The target is a cupin type-2 domain-containing protein from a Rhodospirillaceae bacterium.

Target sequence: MTHALAHTYDVSEREMIVETRDVRVHTLLLTAGQTIPWHKHSNVDDTFLCMTGKMTIRTDSEDAEISLKPGERYTAPAGVGHFVEPATDEGTKFLLIQAVGQHDYIPLDDPA

Starting binder sequence: GEEEEEIEEEIDRIMEQIVELLIEVFPKAGKPVEIIDVEKNASKVPPYIILRLRIKDGDKYKDVIFKLIFASKKKRRQ

A model of the two together, with the target as the first chain:
Amino acid sequence: MTHALAHTYDVSEREMIVETRDVRVHTLLLTAGQTIPWHKHSNVDDTFLCMTGKMTIRTDSEDAEISLKPGERYTAPAGVGHFVEPATDEGTKFLLIQAVGQHDYIPLDDPA
Amino acid sequence: GEEEEEIEEEIDRIMEQIVELLIEVFPKAGKPVEIIDVEKNASKVPPYIILRLRIKDGDKYKDVIFKLIFASKKKRRQ
């Protein structure tokens, strides 16, 4: 069953491990072609930690492109738009921690 | 073998980074966390880590199980 809204994205696996009012911890699996579209959060930082494969994170703060291998991490601060995709056809599984504060999801248009 | 040791070292590194993140983040929310137990199996297919956390929330403690499975889908099954 899906309760997908216009701003949700398609992932191959998602498991919420901890959900409190101000900290969310979950894992996601993106296979080839799946992305987390451009978005930002008002209050929380998004910290990504790569577990398998390789992932690419793009941000709108200086056209930054970050590559993560297993064990590497990156924090997209509150207010910074970002986009996530697997770096290879192998896909990627990663830990995502959203903290500290009230969660929201603000979709953004693709940058020009 | 050498391949198994490389996988174990990678899993160890990932586990250390996960623990570091948990210990860093939860206190900022006023919910200190303690690692109660660690089970690691790098030789299984898929490899996995199980962490048992104790989170302090106000005057109470809550135990949470972090089961992290490192499987990725194989392409031969499309």
């Amino acid at each position: 069953m899906t309760h997908a809204l216009a701003h949700t994205y398609d992932v191959s696996e998602r498991e919420m491990i901890v959900e409190t009012r101000d900290v969310r911890v979950h894992t996601l699996l993106l296979t080839a072609g799946q992305t987390i579209p451009w978005h930002k959060h008002s209050n929380v930082d998004d910290t990504f930690l790569c577990m398998t494969g390789k992932m690419t994170i793009r941000t709108d703060s200086e056209d930054a492109e970050i590559s993560l291998k297993p064990g590497e991490r990156y924090t997209a601060p509150a207010g910074v738009g970002h986009f996530v995709e697997p770096a290879t056809d192998e896909g990627t599984k990663f830990l995502l921690i959203q903290a500290v504060g009230q969660h929201d999801y603000i979709p953004l248009d693709d940058p020009a | 073998g050498e391949e198994e040791e490389e996988i174990e070292e990678e899993i160890d590194r990932i586990m250390e980074q996960i623990v570091e993140l948990l210990i860093e983040v939860f206190p900022k929310a006023g919910k200190p966390v303690e690692i109660i137990d660690v089970e690691k199996n790098a030789s299984k297919v898929p490899p996995y880590i199980i962490l048992r956390l104790r989170i302090k929330d106000g005057d109470k403690y809550k135990d949470v199980i972090f089961k992290l499975i490192f499987a990725s889908k194989k392409k031969r099954r499309q």

All structures and binding effects here are computed predictions that would need confirming by experiment.

Trial 1 puts Gln17Phe, Ile18Trp and Glu24Thr into the binder's first helix. Gln17 grazes the target, Ile18 rests against target Leu49 and Leu95, and Glu24 forms a salt bridge with target Arg73. How do these mutations change binding?

They are predicted to erode it severely, and the binder cannot be placed reliably. Two bulky rings may crowd the helix face just as its salt bridge is removed. The starting design remains the current lead.

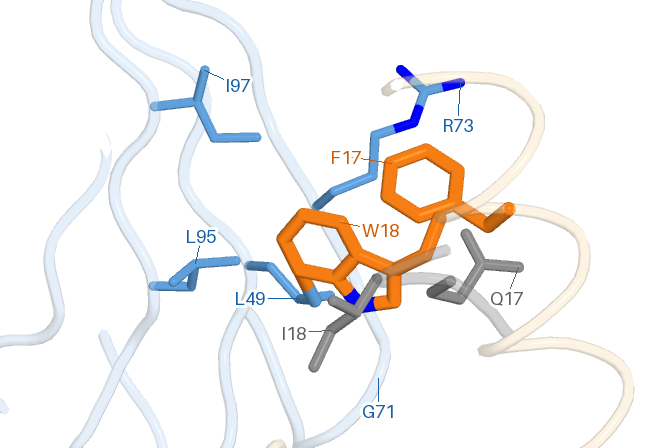
Ile18Trp and Gln17Phe near target Leu49, Arg73 and Leu95, with old side chains gray, new ones orange and target residues blue. Each close-up shows one of several predicted models, with close polar atoms joined by dashes; a bond that most other predictions lack is treated as absent in the text.

Trial 2 makes Lys28Tyr, Phe66Tyr and Lys73Val. Phe66, on the binder's third strand, lies against target Ile17, Val18 and Val25; Lys28 brushes target Val100, and Lys73 has no lasting contact. Would I regret ordering this variant?

Probably: predicted binding is far worse, with no dependable bound structure. One possible cause is the tyrosine hydroxyl, which is costly to bury among hydrophobic side chains.

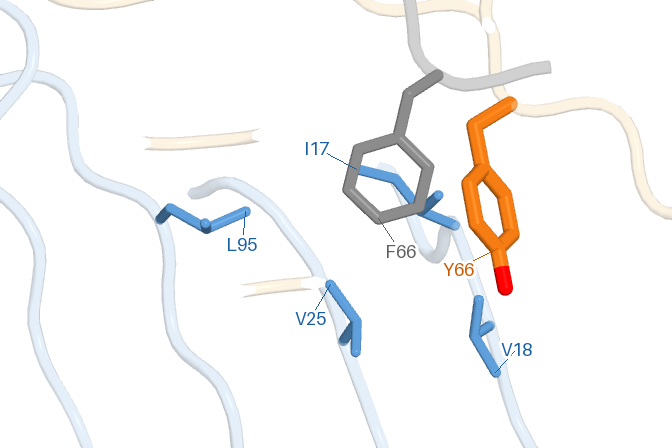
Phe66Tyr beside target Ile17, Val18, Val25 and Leu95.

Trial 3 alters the helix with Arg13Phe, Leu21Lys and Glu24Asp. Arg13 skims target Pro70, Leu21 nestles among target Thr47, Leu49, Arg73 and Ile97, and Glu24 pairs with that arginine. Is this favourable or unfavourable for binding?

Strongly unfavourable in the prediction, which finds no convincing placement. Lysine probably suits this largely hydrophobic site beside an arginine poorly, and the shorter aspartate may strain the salt bridge.

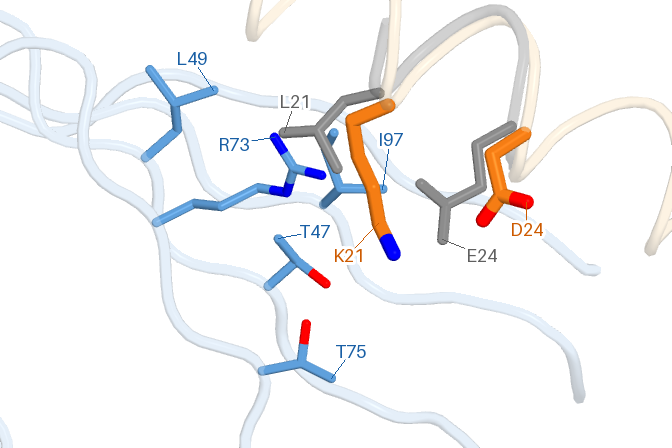
Leu21Lys and Glu24Asp with target Thr47, Leu49, Arg73 and Ile97.

Trial 4 combines Gln17Tyr, Leu22Val and Phe70Trp. The two helix residues touch the target only lightly, while Phe70, in a binder loop, covers target Met51 and Thr52. Does the variant gain or lose affinity against the current lead?

It loses predicted affinity. Trp70 stays against target Met51 and hydrogen-bonds to its backbone, but gives up target Thr52. Val22 falls out of contact, and binder Leu21 loses target Thr47. The new bond apparently cannot repay the lost packing.

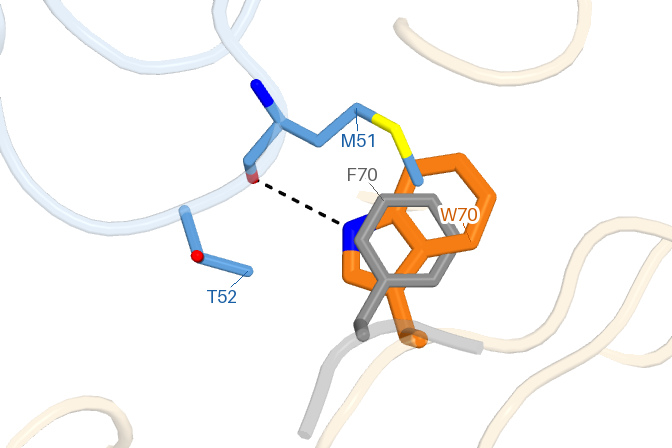
Phe70Trp beside target Met51 and Thr52.

Trial 5 makes Arg13Met, Ala29Leu and Phe66His. Arg13 grazes target Pro70, helix residue Ala29 meets target Val100, and Phe66 covers target Ile17, Val18 and Val25. What happens to binding?

Computed binding drops sharply. His66 keeps target Ile17 and hydrogen-bonds to its backbone and to target Glu15, but leaves both valines. Leu29 meets target Val23 instead, and binder Lys31 loses its salt bridge to target Asp22. Polar bonds seem a poor substitute for covering this hydrophobic patch.

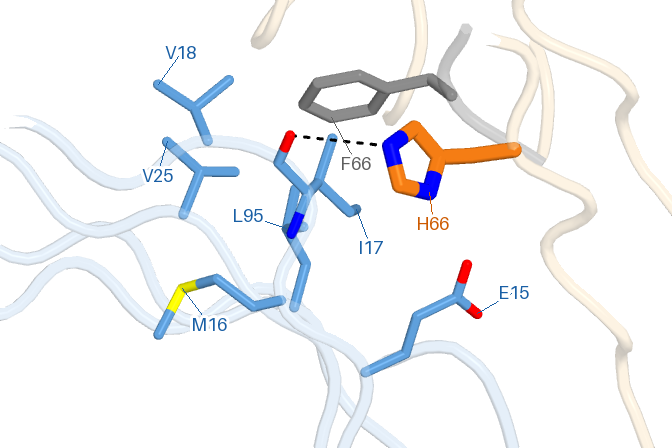
Phe66His with target Glu15, Ile17, Val18 and Val25.

Trial 6 brings Phe26Tyr, Phe66Val and Leu68Gln. Helix residue Phe26 touches target Val23 and shares target Val18 and Val25 with Phe66, while strand residue Leu68 leans on target Met51. Would ordering it be a cause for regret?

Probably, since modelled binding is much worse and the binder's position is uncertain. Each mutation shrinks a hydrophobic side chain or adds polarity, so any could contribute.

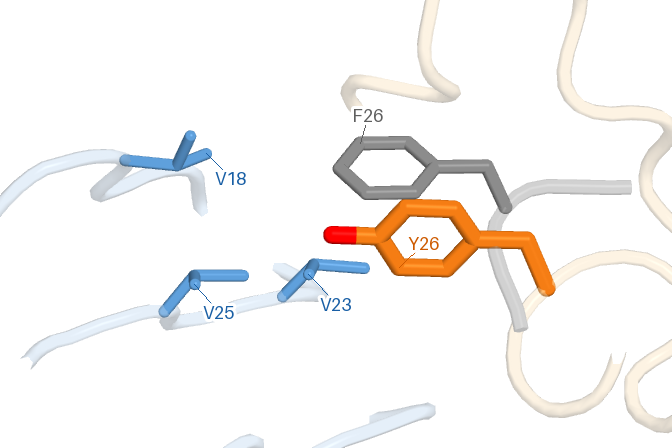
Phe26Tyr near target Val18, Val23 and Val25.

Trial 7 tests Ala29Gly, Phe66Tyr and Lys67Leu. Ala29 contacts target Val100, Phe66 occupies its hydrophobic patch, and Lys67 skims target Glu15. Does this favour binding?

No, it is predicted to be very unfavourable, and no trustworthy complex emerges. Phe66Tyr is again a suspect, though glycine could also loosen the helix.

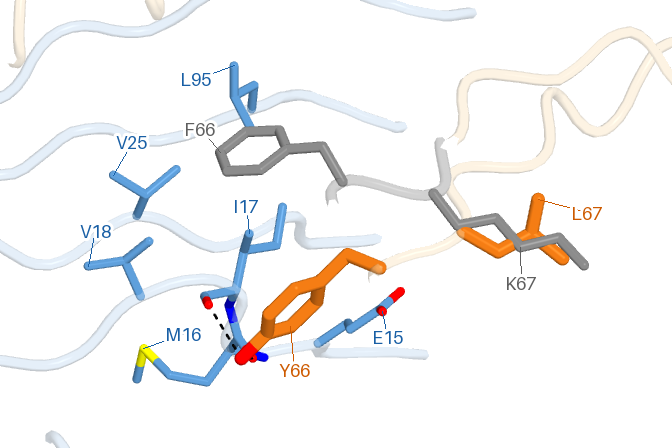
Phe66Tyr and Lys67Leu beside target Glu15, Ile17, Val18 and Val25.

Trial 8 makes Ile14Arg, Gln17Val and Lys75Arg. On the helix, Ile14 sits against target Pro70, and Gln17 brushes target Leu49, Gly71 and Arg73; loop residue Lys75 has no regular partner. Is affinity gained or lost?

Much of the predicted affinity is lost, and the bound arrangement is unresolved. A long, charged arginine may be a poor replacement for isoleucine against the nonpolar proline ring.

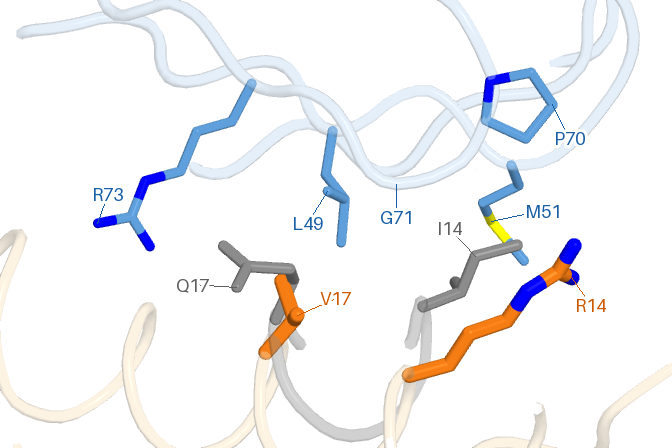
Ile14Arg and Gln17Val near target Leu49, Pro70, Gly71 and Arg73.

Trial 9 combines Leu21Asn, Ile65Met and Phe70Tyr. Leu21 contacts target Thr47, Leu49, Arg73 and Ile97, strand residue Ile65 grazes target Ile17, and Phe70 covers target Met51 and Thr52. How does binding respond?

It is expected to weaken greatly. Asn21 hydrogen-bonds to target Arg73 and the Gly71 backbone but leaves target Thr47 and Ile97. Tyr70 keeps its contacts and Met65 has none. The binder shifts, and its Phe26 loses target Val18 and Val23, suggesting that leucine helps hold the helix in register.

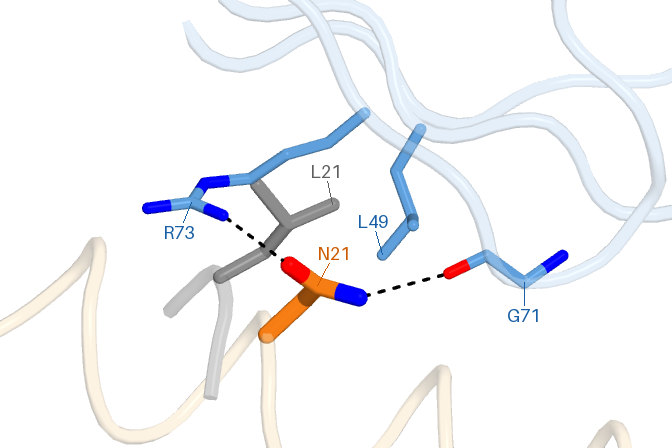
Leu21Asn with target Leu49, Gly71 and Arg73, the old binder overlaid on the new pose.

Trial 10 introduces Val25Asn, Phe66His and Phe70Leu. The binder's Val25, on the helix, touches target Val23 and Ile97, while the phenylalanines cover the patches around target Val18 and Met51. Is this an order I would regret?

Probably: binding is predicted to be far poorer, with no credible docking. Placing polar groups at two hydrophobic contacts is the likely cost.

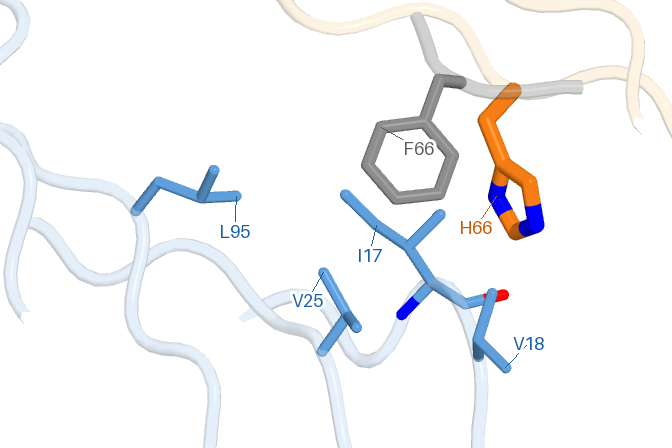
Phe66His near target Ile17, Val18 and Val25, the variant overlaid on the earlier design's pose.

Trial 11 makes Lys28Arg, Lys31Tyr and Phe70Leu. Lys28 skims target Val100, loop residue Lys31 lies against target Thr20 and forms a salt bridge with target Asp22, and Phe70 meets target Met51 and Thr52. Is the change favourable or unfavourable?

Neither; it looks about neutral in the prediction and is not kept. Tyr31 contacts and hydrogen-bonds to both of lysine's partners, Arg28 remains peripheral, and Leu70 touches its partners only faintly. A gain at 31 may offset a loss at 70, or both may matter little.

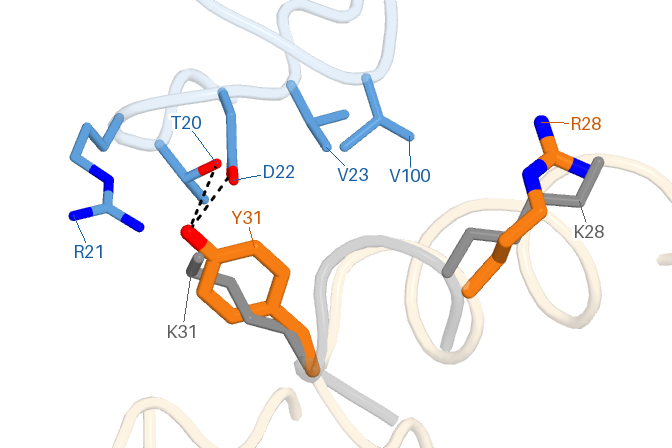
Lys31Tyr and Lys28Arg with target Thr20, Asp22 and Val100.

Trial 12 tests Val25Leu, Ile65Phe and Ala71Thr. Binder Val25 sits against target Val23 and Ile97, Ile65 brushes target Ile17, and loop residue Ala71 makes no consistent contact. Does affinity rise or fall?

Computed affinity falls steeply. Leu25 keeps target Ile97 but loses target Val23, while Phe65 and Thr71 make only glancing contacts. Leucine may be too large here, though these modest changes do not explain so large a drop.

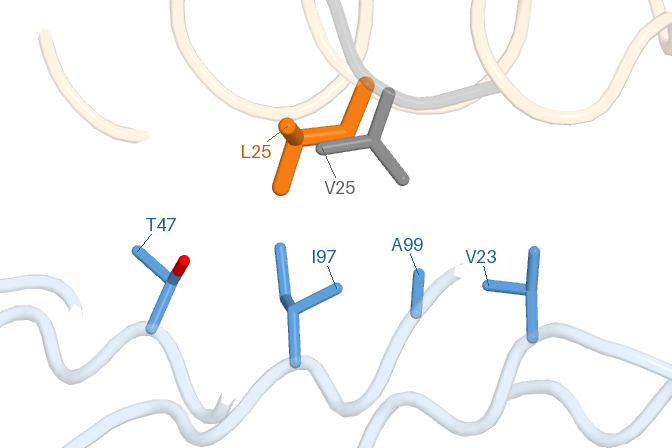
Val25Leu among target Val23, Thr47, Ile97 and Ala99.

Trial 13 combines Lys31Tyr, Asp57Glu and Lys62Arg. Lys31 engages target Thr20 and Asp22, whereas Asp57 and Lys62, on the binder's second and third strands, have no stable target partners. What does this do to binding?

It boosts predicted binding, and the variant becomes the current lead with all three mutations. Tyr31 hydrogen-bonds to target Thr20 and lies against it and target Val23. Glu57 grazes that threonine, and Arg62 hydrogen-bonds to the backbone of target Glu19, although binder Phe26 loses target Val18. Arginine's longer reach plausibly adds an anchor. Tyr31 also appeared in a neutral trial, and no mutation can be credited alone.

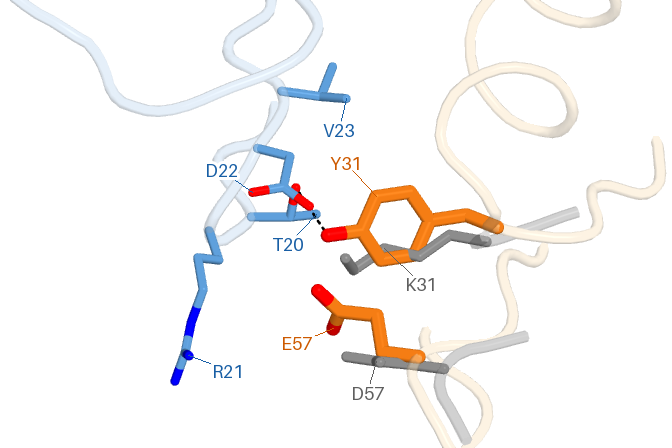
Lys31Tyr and Asp57Glu beside target Thr20, Asp22 and Val23.

Trial 14 adds Phe26Tyr, Ile65His and Leu68Phe to this lead. Phe26 now contacts target Val23 and Val25, Ile65 skims target Ile17, and Leu68 rests on target Met51. Would I be sorry to have ordered it?

Probably; modelled binding is far worse, and no reliable fit is found. As in trial 6, a hydroxyl among the target's valines may be to blame, but the strand mutations could matter too.

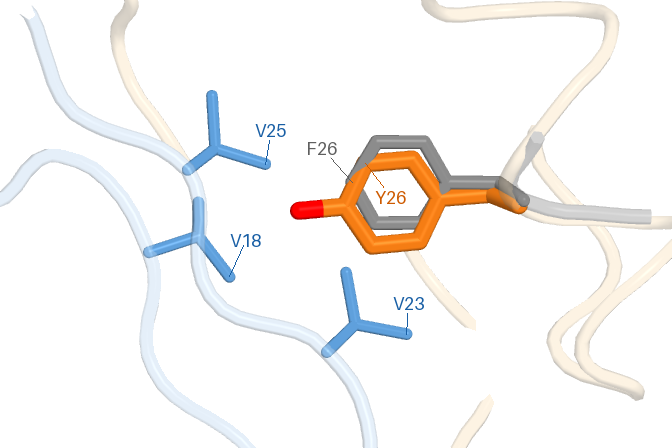
Phe26Tyr with target Val18, Val23 and Val25.

Trial 15 makes Val25Thr, Ser43Ala and Arg77Leu. Binder Val25 contacts target Ile97; in the binder's loops, Ser43 has no persistent contact and Arg77 brushes target Asp89 and Glu90. Is this favourable or unfavourable for binding?

Favourable, by prediction, and all three mutations join the current lead. Thr25, branched like valine and similar in size, keeps target Ile97, while Ala43 and Leu77 have no lasting target contact. Binder Ile14 gains target Gly71 and binder Leu22 gains target Leu95. Binder Phe26 trades target Val23 and Val25 for Val18, and binder Leu68 eases off target Met51. A subtle resettling of the helix may help, but the contacts give no clear cause.

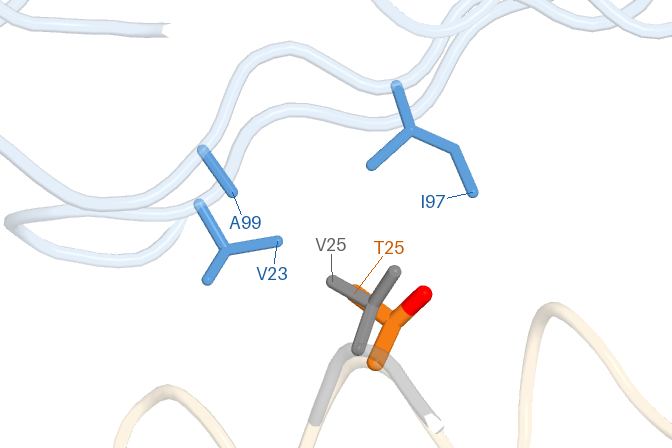
Val25Thr near target Val23, Ile97 and Ala99.

Trial 16 introduces Gln17Asp, Phe26Leu and Arg76Leu. In the current lead, Gln17 meets target Gly71, Phe26 meets target Val18, and loop residue Arg76 has no regular partner. Does the variant gain or lose affinity?

It is predicted to lose a great deal. Asp17 and Leu26 only graze the target, and Leu76 stays unengaged. Binder Val64 and Phe66 also lose target Val18, although binder Ile55 gains it. The ring at 26 may support this whole hydrophobic cluster.

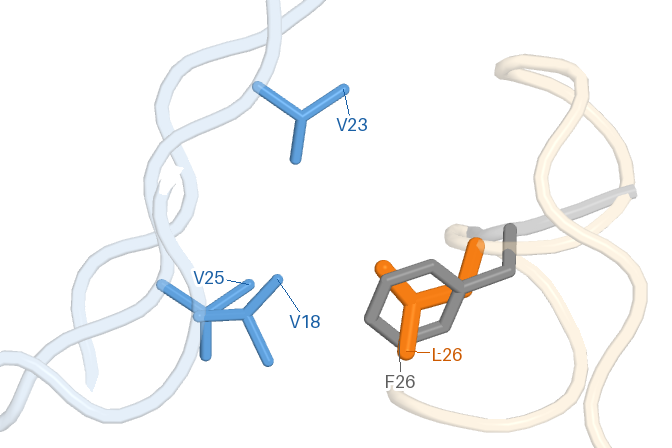
Phe26Leu beside target Val18, Val23 and Val25.

Trial 17 combines Ile18Ala, Ala71Pro and Arg76Leu. Ile18 presses against target Leu49, Ala71 skims target Thr52, and Arg76 is unengaged. How is binding affected?

Predicted binding erodes. Ala18 hardly reaches target Leu49 and Leu95. Pro71 settles against target Thr52 and Leu76 brushes it, while binder Phe70 loses it. Alanine probably underfills a site that tryptophan may have overfilled.

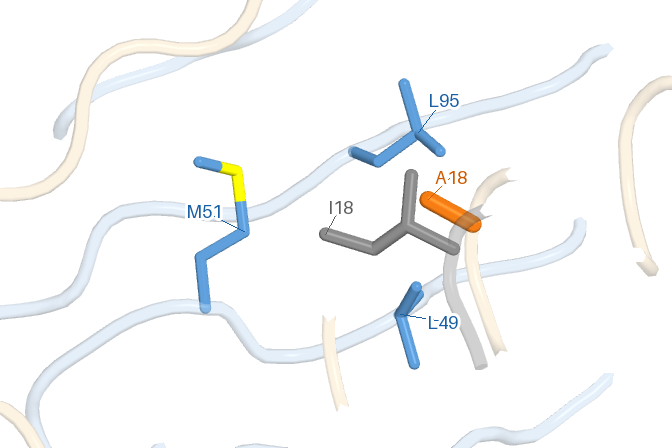
Ile18Ala with target Leu49, Met51 and Leu95.

Trial 18 makes Leu21Ala, Lys67Arg and Leu68Tyr. Leu21 sits among target Thr47, Leu49, Arg73 and Ile97, Lys67 has no consistent contact, and Leu68 lightly touches target Ile17, Thr27 and Met51. Would I regret this order?

Probably, as computed binding gets worse. Tyr68 lies against target Met51, Thr52 and Lys93, and Arg67 remains unengaged, but Ala21 keeps only faint contacts. The added strand packing seemingly cannot make up for a gap under the helix.

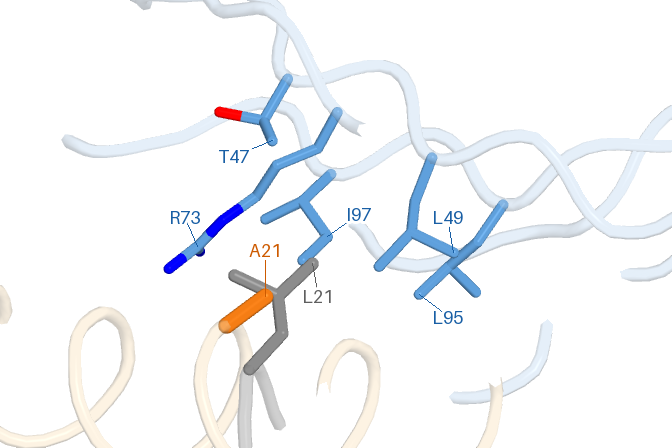
Leu21Ala among target Thr47, Leu49, Arg73 and Ile97.

The best design overall comes from trial 15 and is predicted to bind far better than the start, with a confidently modelled interface. It carries Val25Thr, Lys31Tyr, Ser43Ala, Asp57Glu, Lys62Arg and Arg77Leu.

Final binder sequence: GEEEEEIEEEIDRIMEQIVELLIETFPKAGYPVEIIDVEKNAAKVPPYIILRLRIKEGDKYRDVIFKLIFASKKKRLQ

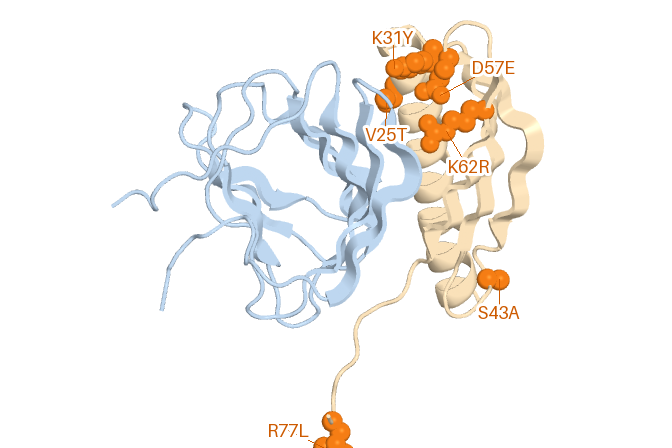
The final complex, with the target pale blue, the binder pale orange and side chains that differ from the start as orange spheres.

The predictions favour a binder that covers the target's hydrophobic strands with closely fitting nonpolar side chains, though each preference is inferred from mutations made in groups. On the helix, that means Ile14 at target Pro70, medium-sized aliphatic residues at 18, 21 and 22 over target Leu49, Leu95 and Ile97, and a small branched residue, threonine or valine, at 25. Phenylalanine is favoured at binder positions 26 and 66, around target Val18, while Phe70 at target Met51 seems more replaceable.

Polar contacts are favoured around that core: Glu24 with target Arg73, Tyr31 with target Thr20 and Asp22, Arg62 with the backbone of target Glu19, and the Ile69 backbone with target Lys93. The predictions argue against shrinking binder residues 18 or 21, enlarging 18 or 25, adding a hydroxyl to the rings at 26 or 66, and making 21 or 66 polar, even when doing so creates new hydrogen bonds.